Engineer: Which two proteins are we looking at?

Analyst: The target is pimeloyl-[acyl-carrier protein] methyl ester esterase, an enzyme of biotin synthesis, from Gammaproteobacteria; the chain may be one domain of it.
Target: MRLRVERQGQGADLVLLHGWGMNMGVWEGLPAEFAARVREHRIALPGHGGSPLGAGPATLASWTDACLAAAPARAVWAGWSLGGLIALAAALRAPERVAGLILITATPCFVRGADWPRAMPVGTLDQFQANLLADPSGTLERFLALQVRGSDGAVTTLRRLRSAIRRHPSPQPEALAQGLRLLRESDLRAELPRLACPSLWLFGARDTLVPAALGEAVQARLPSARVQVIEGAAHAPFLSHATPSAAAMGDFLTEVHA
The binder is a nanobody, numbered sequentially along the chain shown.
Starting design: QVQLQESGGGLVQAGGSLRLSCAASGRTSNIGPMGWFRQAPGKEREFVTAISWSGSDTNYADSVKGRFTISRDNAKNTAYLQMNSLKPEDTAVYYCAGAQLRPSRDESRWSYWGQGTQVTVSS

Engineer: Where does the nanobody sit, and how far can I trust this?

Analyst: It is modelled on a surface of helices and loops that mixes greasy residues, such as the target's Leu60, Ala89 and Leu92, with charged ones, such as Arg184, Glu185, Arg194 and Arg93. The binder's CDR1 lies near Arg184 and Glu185, Trp53 in CDR2 covers Thr59 and Ser62, and CDR3 supplies Leu101 to the greasy patch. Structures and verdicts alike are computed estimates of interface quality; no experiment stands behind them.

Engineer: The first variant is S56G + Q100L + P103L. What do those residues do in the starting design?

Analyst: Ser56 in CDR2 and Pro103 in CDR3 have no steady contact with the target. Gln100 in CDR3 hydrogen-bonds through its side chain to the backbone of the target's Asp187. The variant is predicted better. Leu100 now only grazes Ala61, Asp187, Leu188 and Glu191, while the binder's unchanged Asp57 gains a salt bridge to the target's Arg93. That opposite-charge pair may help, but the three swaps aren't separated. All three enter the baseline.

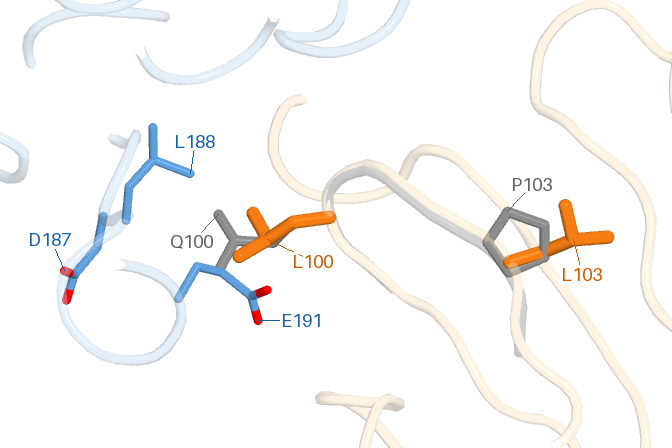
Q100L and P103L in close-up, old side chains gray, new ones orange, and the target's Asp187, Leu188 and Glu191 blue. Dashes in these pictures mark polar contacts in a single prediction; the text follows the consensus of the predictions, so the two can differ.

Engineer: Next, R27I + L100M + L101Y. What is at stake?

Analyst: Arg27 in CDR1 lies against the target's Glu185 but also close to Arg184, a like charge. Leu100 touches lightly. Leu101 rests on Leu60, Ala61, Ala89 and Arg93, and its backbone hydrogen-bonds to Arg93. Predicted binding is far weaker, and the model can't place the new side chains reliably. Tyrosine is bulkier and more polar than the leucine it replaces, a possible cause, though the swaps came together. The baseline stays.

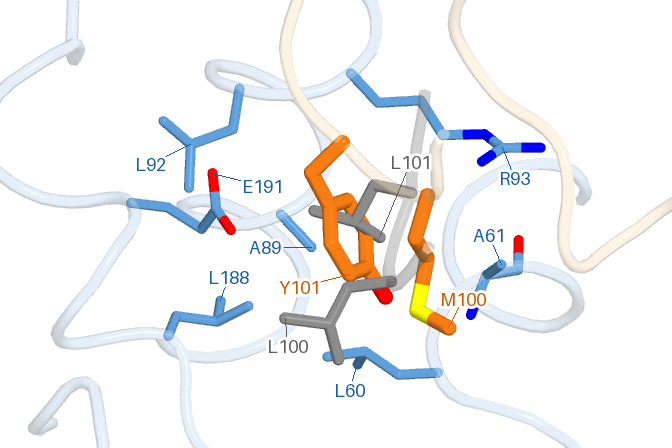
L101Y and L100M in close-up, with the target's Leu60, Ala61, Ala89, Leu92, Arg93, Leu188 and Glu191.

Engineer: Now L100Q alone, restoring glutamine at that position. How would it fare?

Analyst: Leu100 has only those glancing contacts to lose. The variant is likely better than the baseline, by the predictions. Gln100 recovers its side-chain hydrogen bond to the backbone of Asp187, though the binder's Arg102 gives up its contact with the target's Pro95. A polar side chain probably suits this polar spot better than leucine. It also suggests that the first variant's gain didn't depend on Q100L. Gln100 joins Gly56 and Leu103 in the baseline.

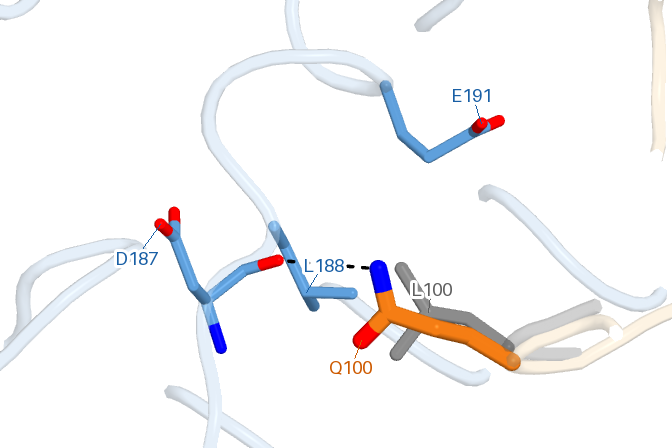
L100Q in close-up, with the target's Asp187, Leu188 and Glu191.

Engineer: G32K, in CDR1?

Analyst: Gly32 makes only slight contact with the target's Ala61. The swap is a predicted downgrade, and a large one, with no dependable placement for the lysine. Glycine has no side chain, so a long, charged one may simply be too much here. The baseline is unchanged.

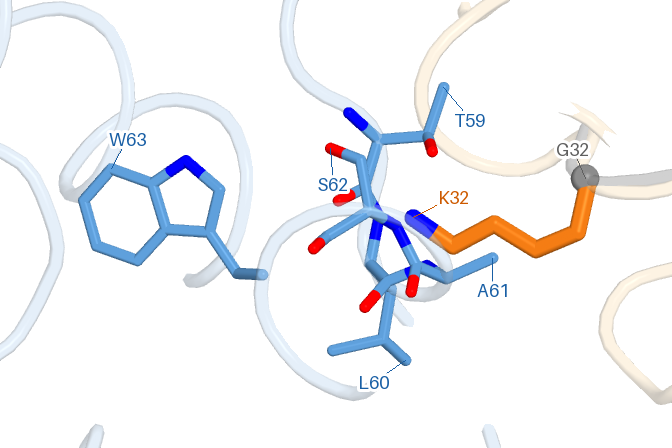
G32K laid onto the earlier design's pose, with the target's Thr59, Leu60, Ala61, Ser62 and Trp63.

Engineer: And R102Y, in CDR3?

Analyst: Arg102's side chain hydrogen-bonds to the backbone of the target's Arg93. The predicted direction is sharply downward, and the modelled position of Tyr102 isn't trustworthy. Tyrosine is shorter than arginine and uncharged, so it may not replace that reach. Arg102 stays.

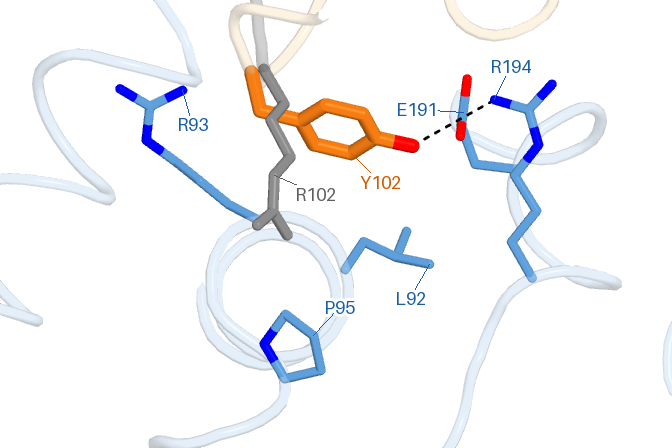
R102Y in close-up, with the target's Leu92, Arg93, Pro95, Glu191 and Arg194.

Engineer: L101F keeps the position greasy. Does that work?

Analyst: In this baseline Leu101 touches Leu60, Ala61, Ala89, Leu92, Arg93 and Leu188, and keeps its backbone hydrogen bond to Arg93. The variant is predicted far worse, with no reliable pose for Phe101. Both residues are hydrophobic, so the larger aromatic ring is the likelier problem. Leu101 stays.

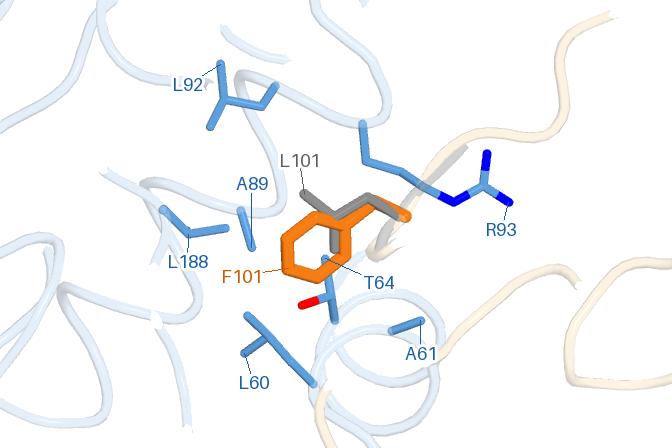
L101F laid onto the earlier design's pose, with the target's Leu60, Ala61, Thr64, Ala89, Leu92, Arg93 and Leu188.

Engineer: W53Y, one aromatic for another in CDR2. Stronger or weaker?

Analyst: Trp53 covers the target's Thr59 and Ser62. Weaker by a wide margin, according to the predictions, and Tyr53 can't be positioned with confidence. Tyrosine is smaller, so it may cover less of that surface. Trp53 stays.

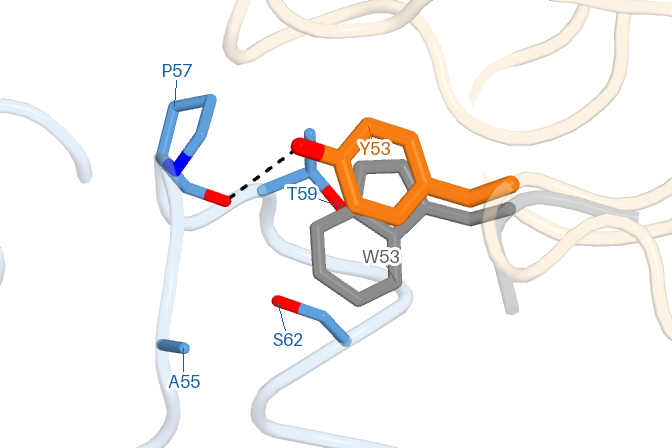
W53Y in close-up, with the target's Ala55, Pro57, Thr59 and Ser62.

Engineer: Back to 101 with L101I, nearly the same size. How would that compare?

Analyst: The leucine has the same broad set of contacts as before. The variant is likely far worse than the baseline, as modelled. Here the new contacts are visible: Ile101 still meets Ala89, Leu92 and Arg93 but loses Leu60, Ala61, Leu188 and the backbone hydrogen bond to Arg93. The binder's Asn30 newly touches Glu185, which evidently doesn't compensate. With size and greasiness alike, side-chain shape is the probable difference. Leucine stays.

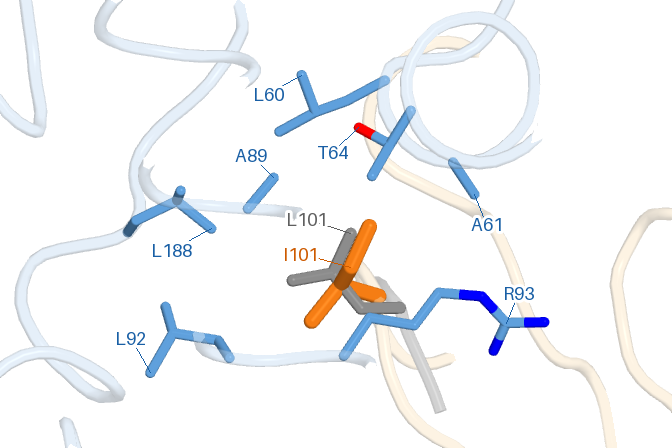
L101I in close-up, with the target's Leu60, Ala61, Thr64, Ala89, Leu92, Arg93 and Leu188.

Engineer: T28R, in CDR1. Upgrade or downgrade?

Analyst: Thr28 brushes the target's Thr59 and Glu185. The predictions call it a steep downgrade, with Arg28 left without a credible placement. An arginine near a glutamate might look attractive, and the contacts don't explain why it fails here. The baseline holds.

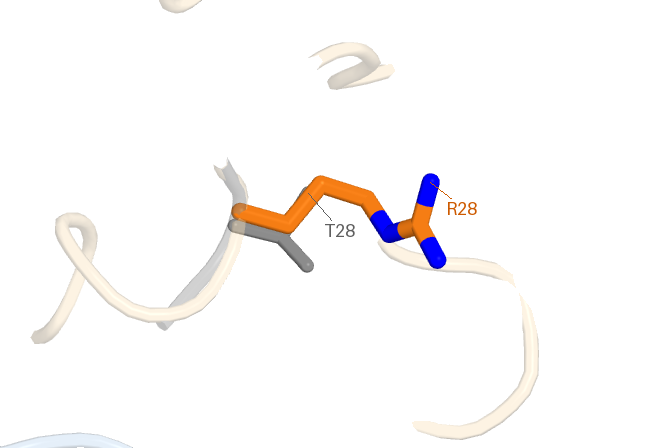
T28R in close-up, with no target residue near enough to be drawn.

Engineer: W53L, then, which drops the aromatic ring?

Analyst: Trp53 is still the residue over Thr59 and Ser62. Predicted binding moves strongly downward, and the model gives no firm position for Leu53. Leucine is smaller and lacks the ring, so lost coverage is again a reasonable inference. Tryptophan stays.

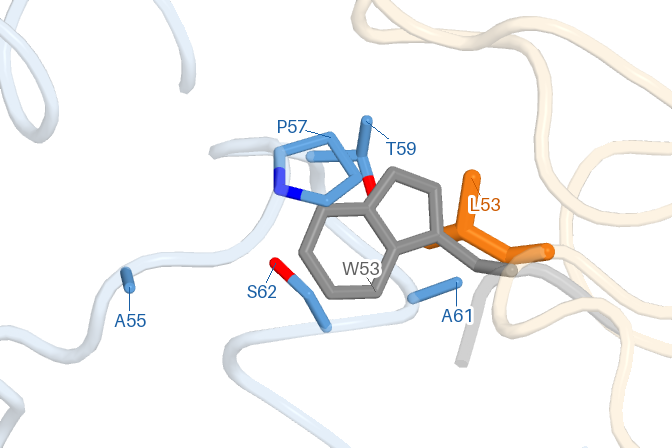
W53L in close-up, with the target's Ala55, Pro57, Thr59, Ala61 and Ser62.

Engineer: A triple: R27Q + S29F + L101V. What does each old residue do?

Analyst: Arg27 touches Glu185 while sitting near Arg184. Ser29, also in CDR1, shares a backbone-to-backbone hydrogen bond with the target's Leu60 and has another hydrogen bond to Glu185. Leu101 fills the greasy patch. The triple is predicted far worse, and none of the three new residues can be placed dependably. Valine is smaller than leucine and may fill the patch less well, but the blame can't be divided. Nothing is carried forward.

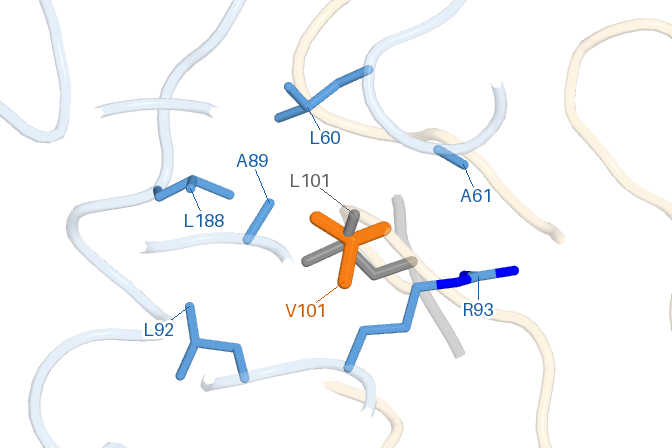
L101V in close-up, with the target's Leu60, Ala61, Ala89, Leu92, Arg93 and Leu188.

Engineer: S29Y + W53Y + Q100Y puts in three tyrosines. Stronger or weaker?

Analyst: They replace Ser29 with its hydrogen bonds to Leu60 and Glu185, Trp53 over Thr59 and Ser62, and Gln100 with its bond to Asp187's backbone. The prediction is much weaker, with no convincing pose for any of the tyrosines. W53Y is heavily unfavorable by itself, so it may account for much of this; the other two remain unresolved. The baseline stays.

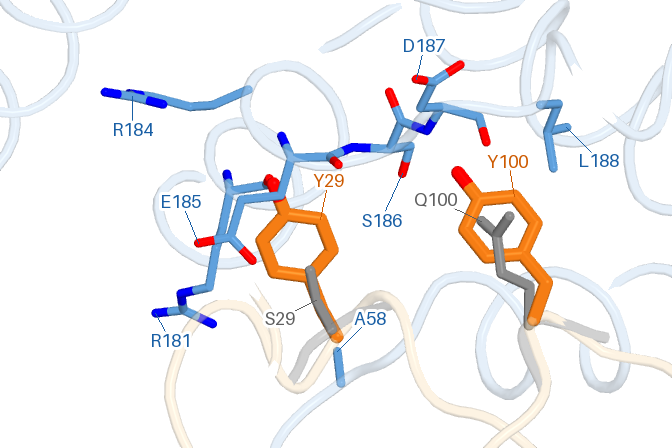
S29Y and Q100Y laid onto the earlier design's pose, with the target's Ala58, Arg181, Arg184, Glu185, Ser186, Asp187 and Leu188.

Engineer: R27Y by itself. How would it do?

Analyst: Arg27 contacts Glu185 but has the like-charged Arg184 close by. The variant is likely better than the baseline, by the predictions. Tyr27 keeps the contact with Glu185 and gains a hydrogen bond to Arg184. Removing one of two neighboring positive charges probably helps. Tyr27 enters the baseline.

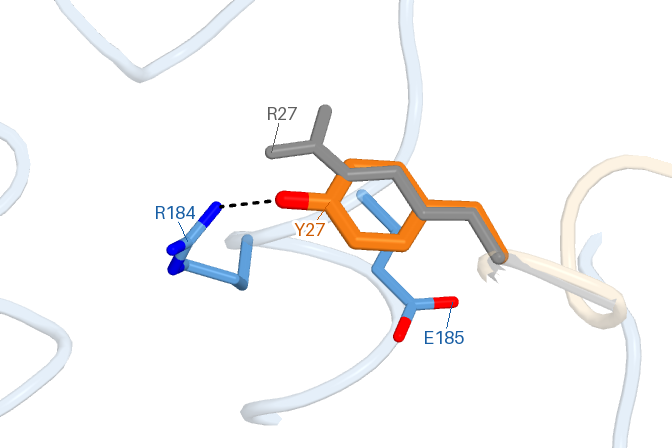
R27Y in close-up, with the target's Arg184 and Glu185.

Engineer: On top of that, N30R + Q100N + R109K?

Analyst: Asn30 in CDR1 hydrogen-bonds through its side chain to Glu185's backbone, and Gln100 does the same to Asp187's. Arg109 in CDR3 lies against the target's Arg194, a like charge. Together the swaps are a predicted upgrade. Arg30 keeps the backbone bond and also rests against Glu185, an opposite charge. Asn100 trades Asp187 for Leu188 and Glu191, with a hydrogen bond to the latter. Lys109 behaves much as arginine did. The new contacts at 30 and 100 are plausible sources of the gain, but none is isolated. All three swaps are kept.

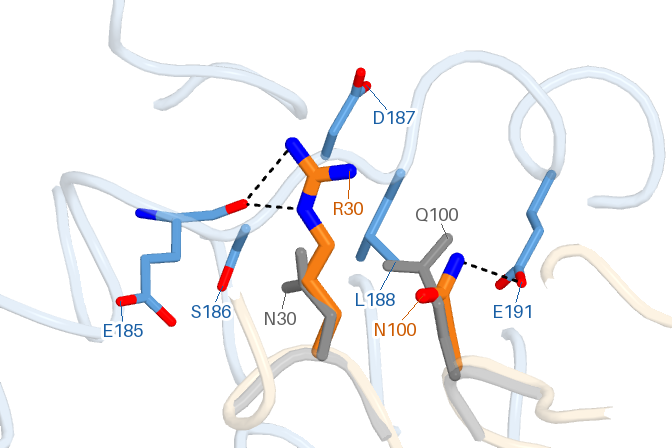
Q100N and N30R in close-up, with the target's Glu185, Ser186, Asp187, Leu188 and Glu191.

Engineer: Finally, Y27R + S29F + K109R. Which way does binding go?

Analyst: Tyr27 has its hydrogen bond to Arg184 and its contact with Glu185. Ser29 bonds to Leu60 and Glu185 and touches Arg181. Lys109 lies against Arg194. The predicted direction is steeply downward, with no reliable placement for the new residues. Arginine served at 27 and 109 in earlier baselines, so Phe29, bulky and unable to replace serine's side-chain hydrogen bonding, is a natural suspect, though not a proven one. The baseline stands.

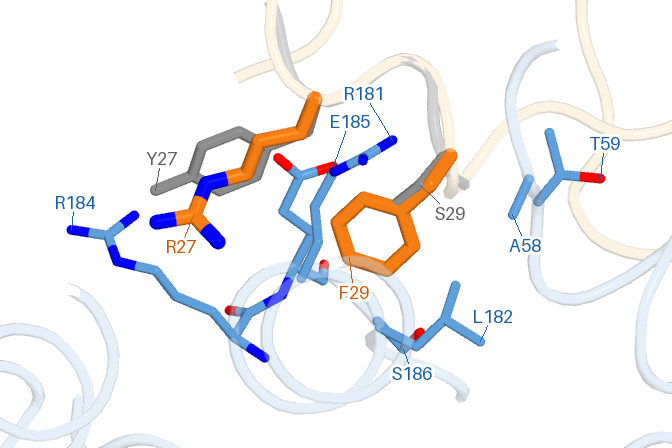
S29F and Y27R laid onto the earlier design's pose, with the target's Ala58, Thr59, Arg181, Leu182, Arg184, Glu185 and Ser186.

Engineer: So which design comes out on top?

Analyst: The baseline with R27Y + N30R + S56G + Q100N + P103L + R109K relative to the start. It is predicted to be far better than the starting design, with a confidently modelled interface.
Final design: QVQLQESGGGLVQAGGSLRLSCAASGYTSRIGPMGWFRQAPGKEREFVTAISWSGGDTNYADSVKGRFTISRDNAKNTAYLQMNSLKPEDTAVYYCAGANLRLSRDESKWSYWGQGTQVTVSS

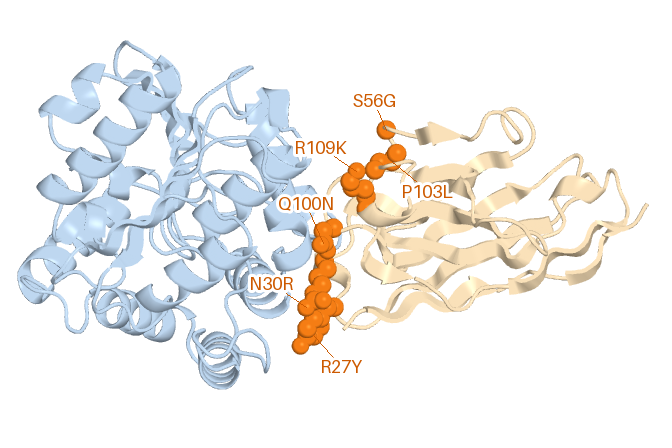
The whole final complex, target pale blue and binder pale orange, with side chains that differ from the start as orange spheres.

Engineer: What does this target want from a binder?

Analyst: The predictions favor leucine at 101 for the greasy patch around Ala89 and Leu92; isoleucine and phenylalanine each fail there alone, and valine and tyrosine appear only in failing combinations. They favor tryptophan at 53 over Thr59 and Ser62, since neither tyrosine nor leucine substitutes. Arg102 also looks worth keeping, given the one swap tried.

Engineer: And the polar and charged parts?

Analyst: At 27, tyrosine beats arginine beside Arg184 and Glu185. At 100, a polar side chain is favored: glutamine beats leucine directly, and asparagine arrives in a successful combination. Arginine at 30 looks promising near Glu185, with the same caveat. Small, polar Ser29 seems wise to keep, because its aromatic replacements appear only in failing groups. Position 109 accepts lysine or arginine, though either faces Arg194's like charge. Gly56 and Leu103 came in with a gain but have no clear contact to explain it.

Engineer: What should be avoided?

Analyst: Long, charged side chains at 28 and 32, bulk at 29, and any reshaping of 101 or trimming of 53. A positive charge is not a general remedy here: the predictions accept it at 30 but reject it at 28, only two residues away.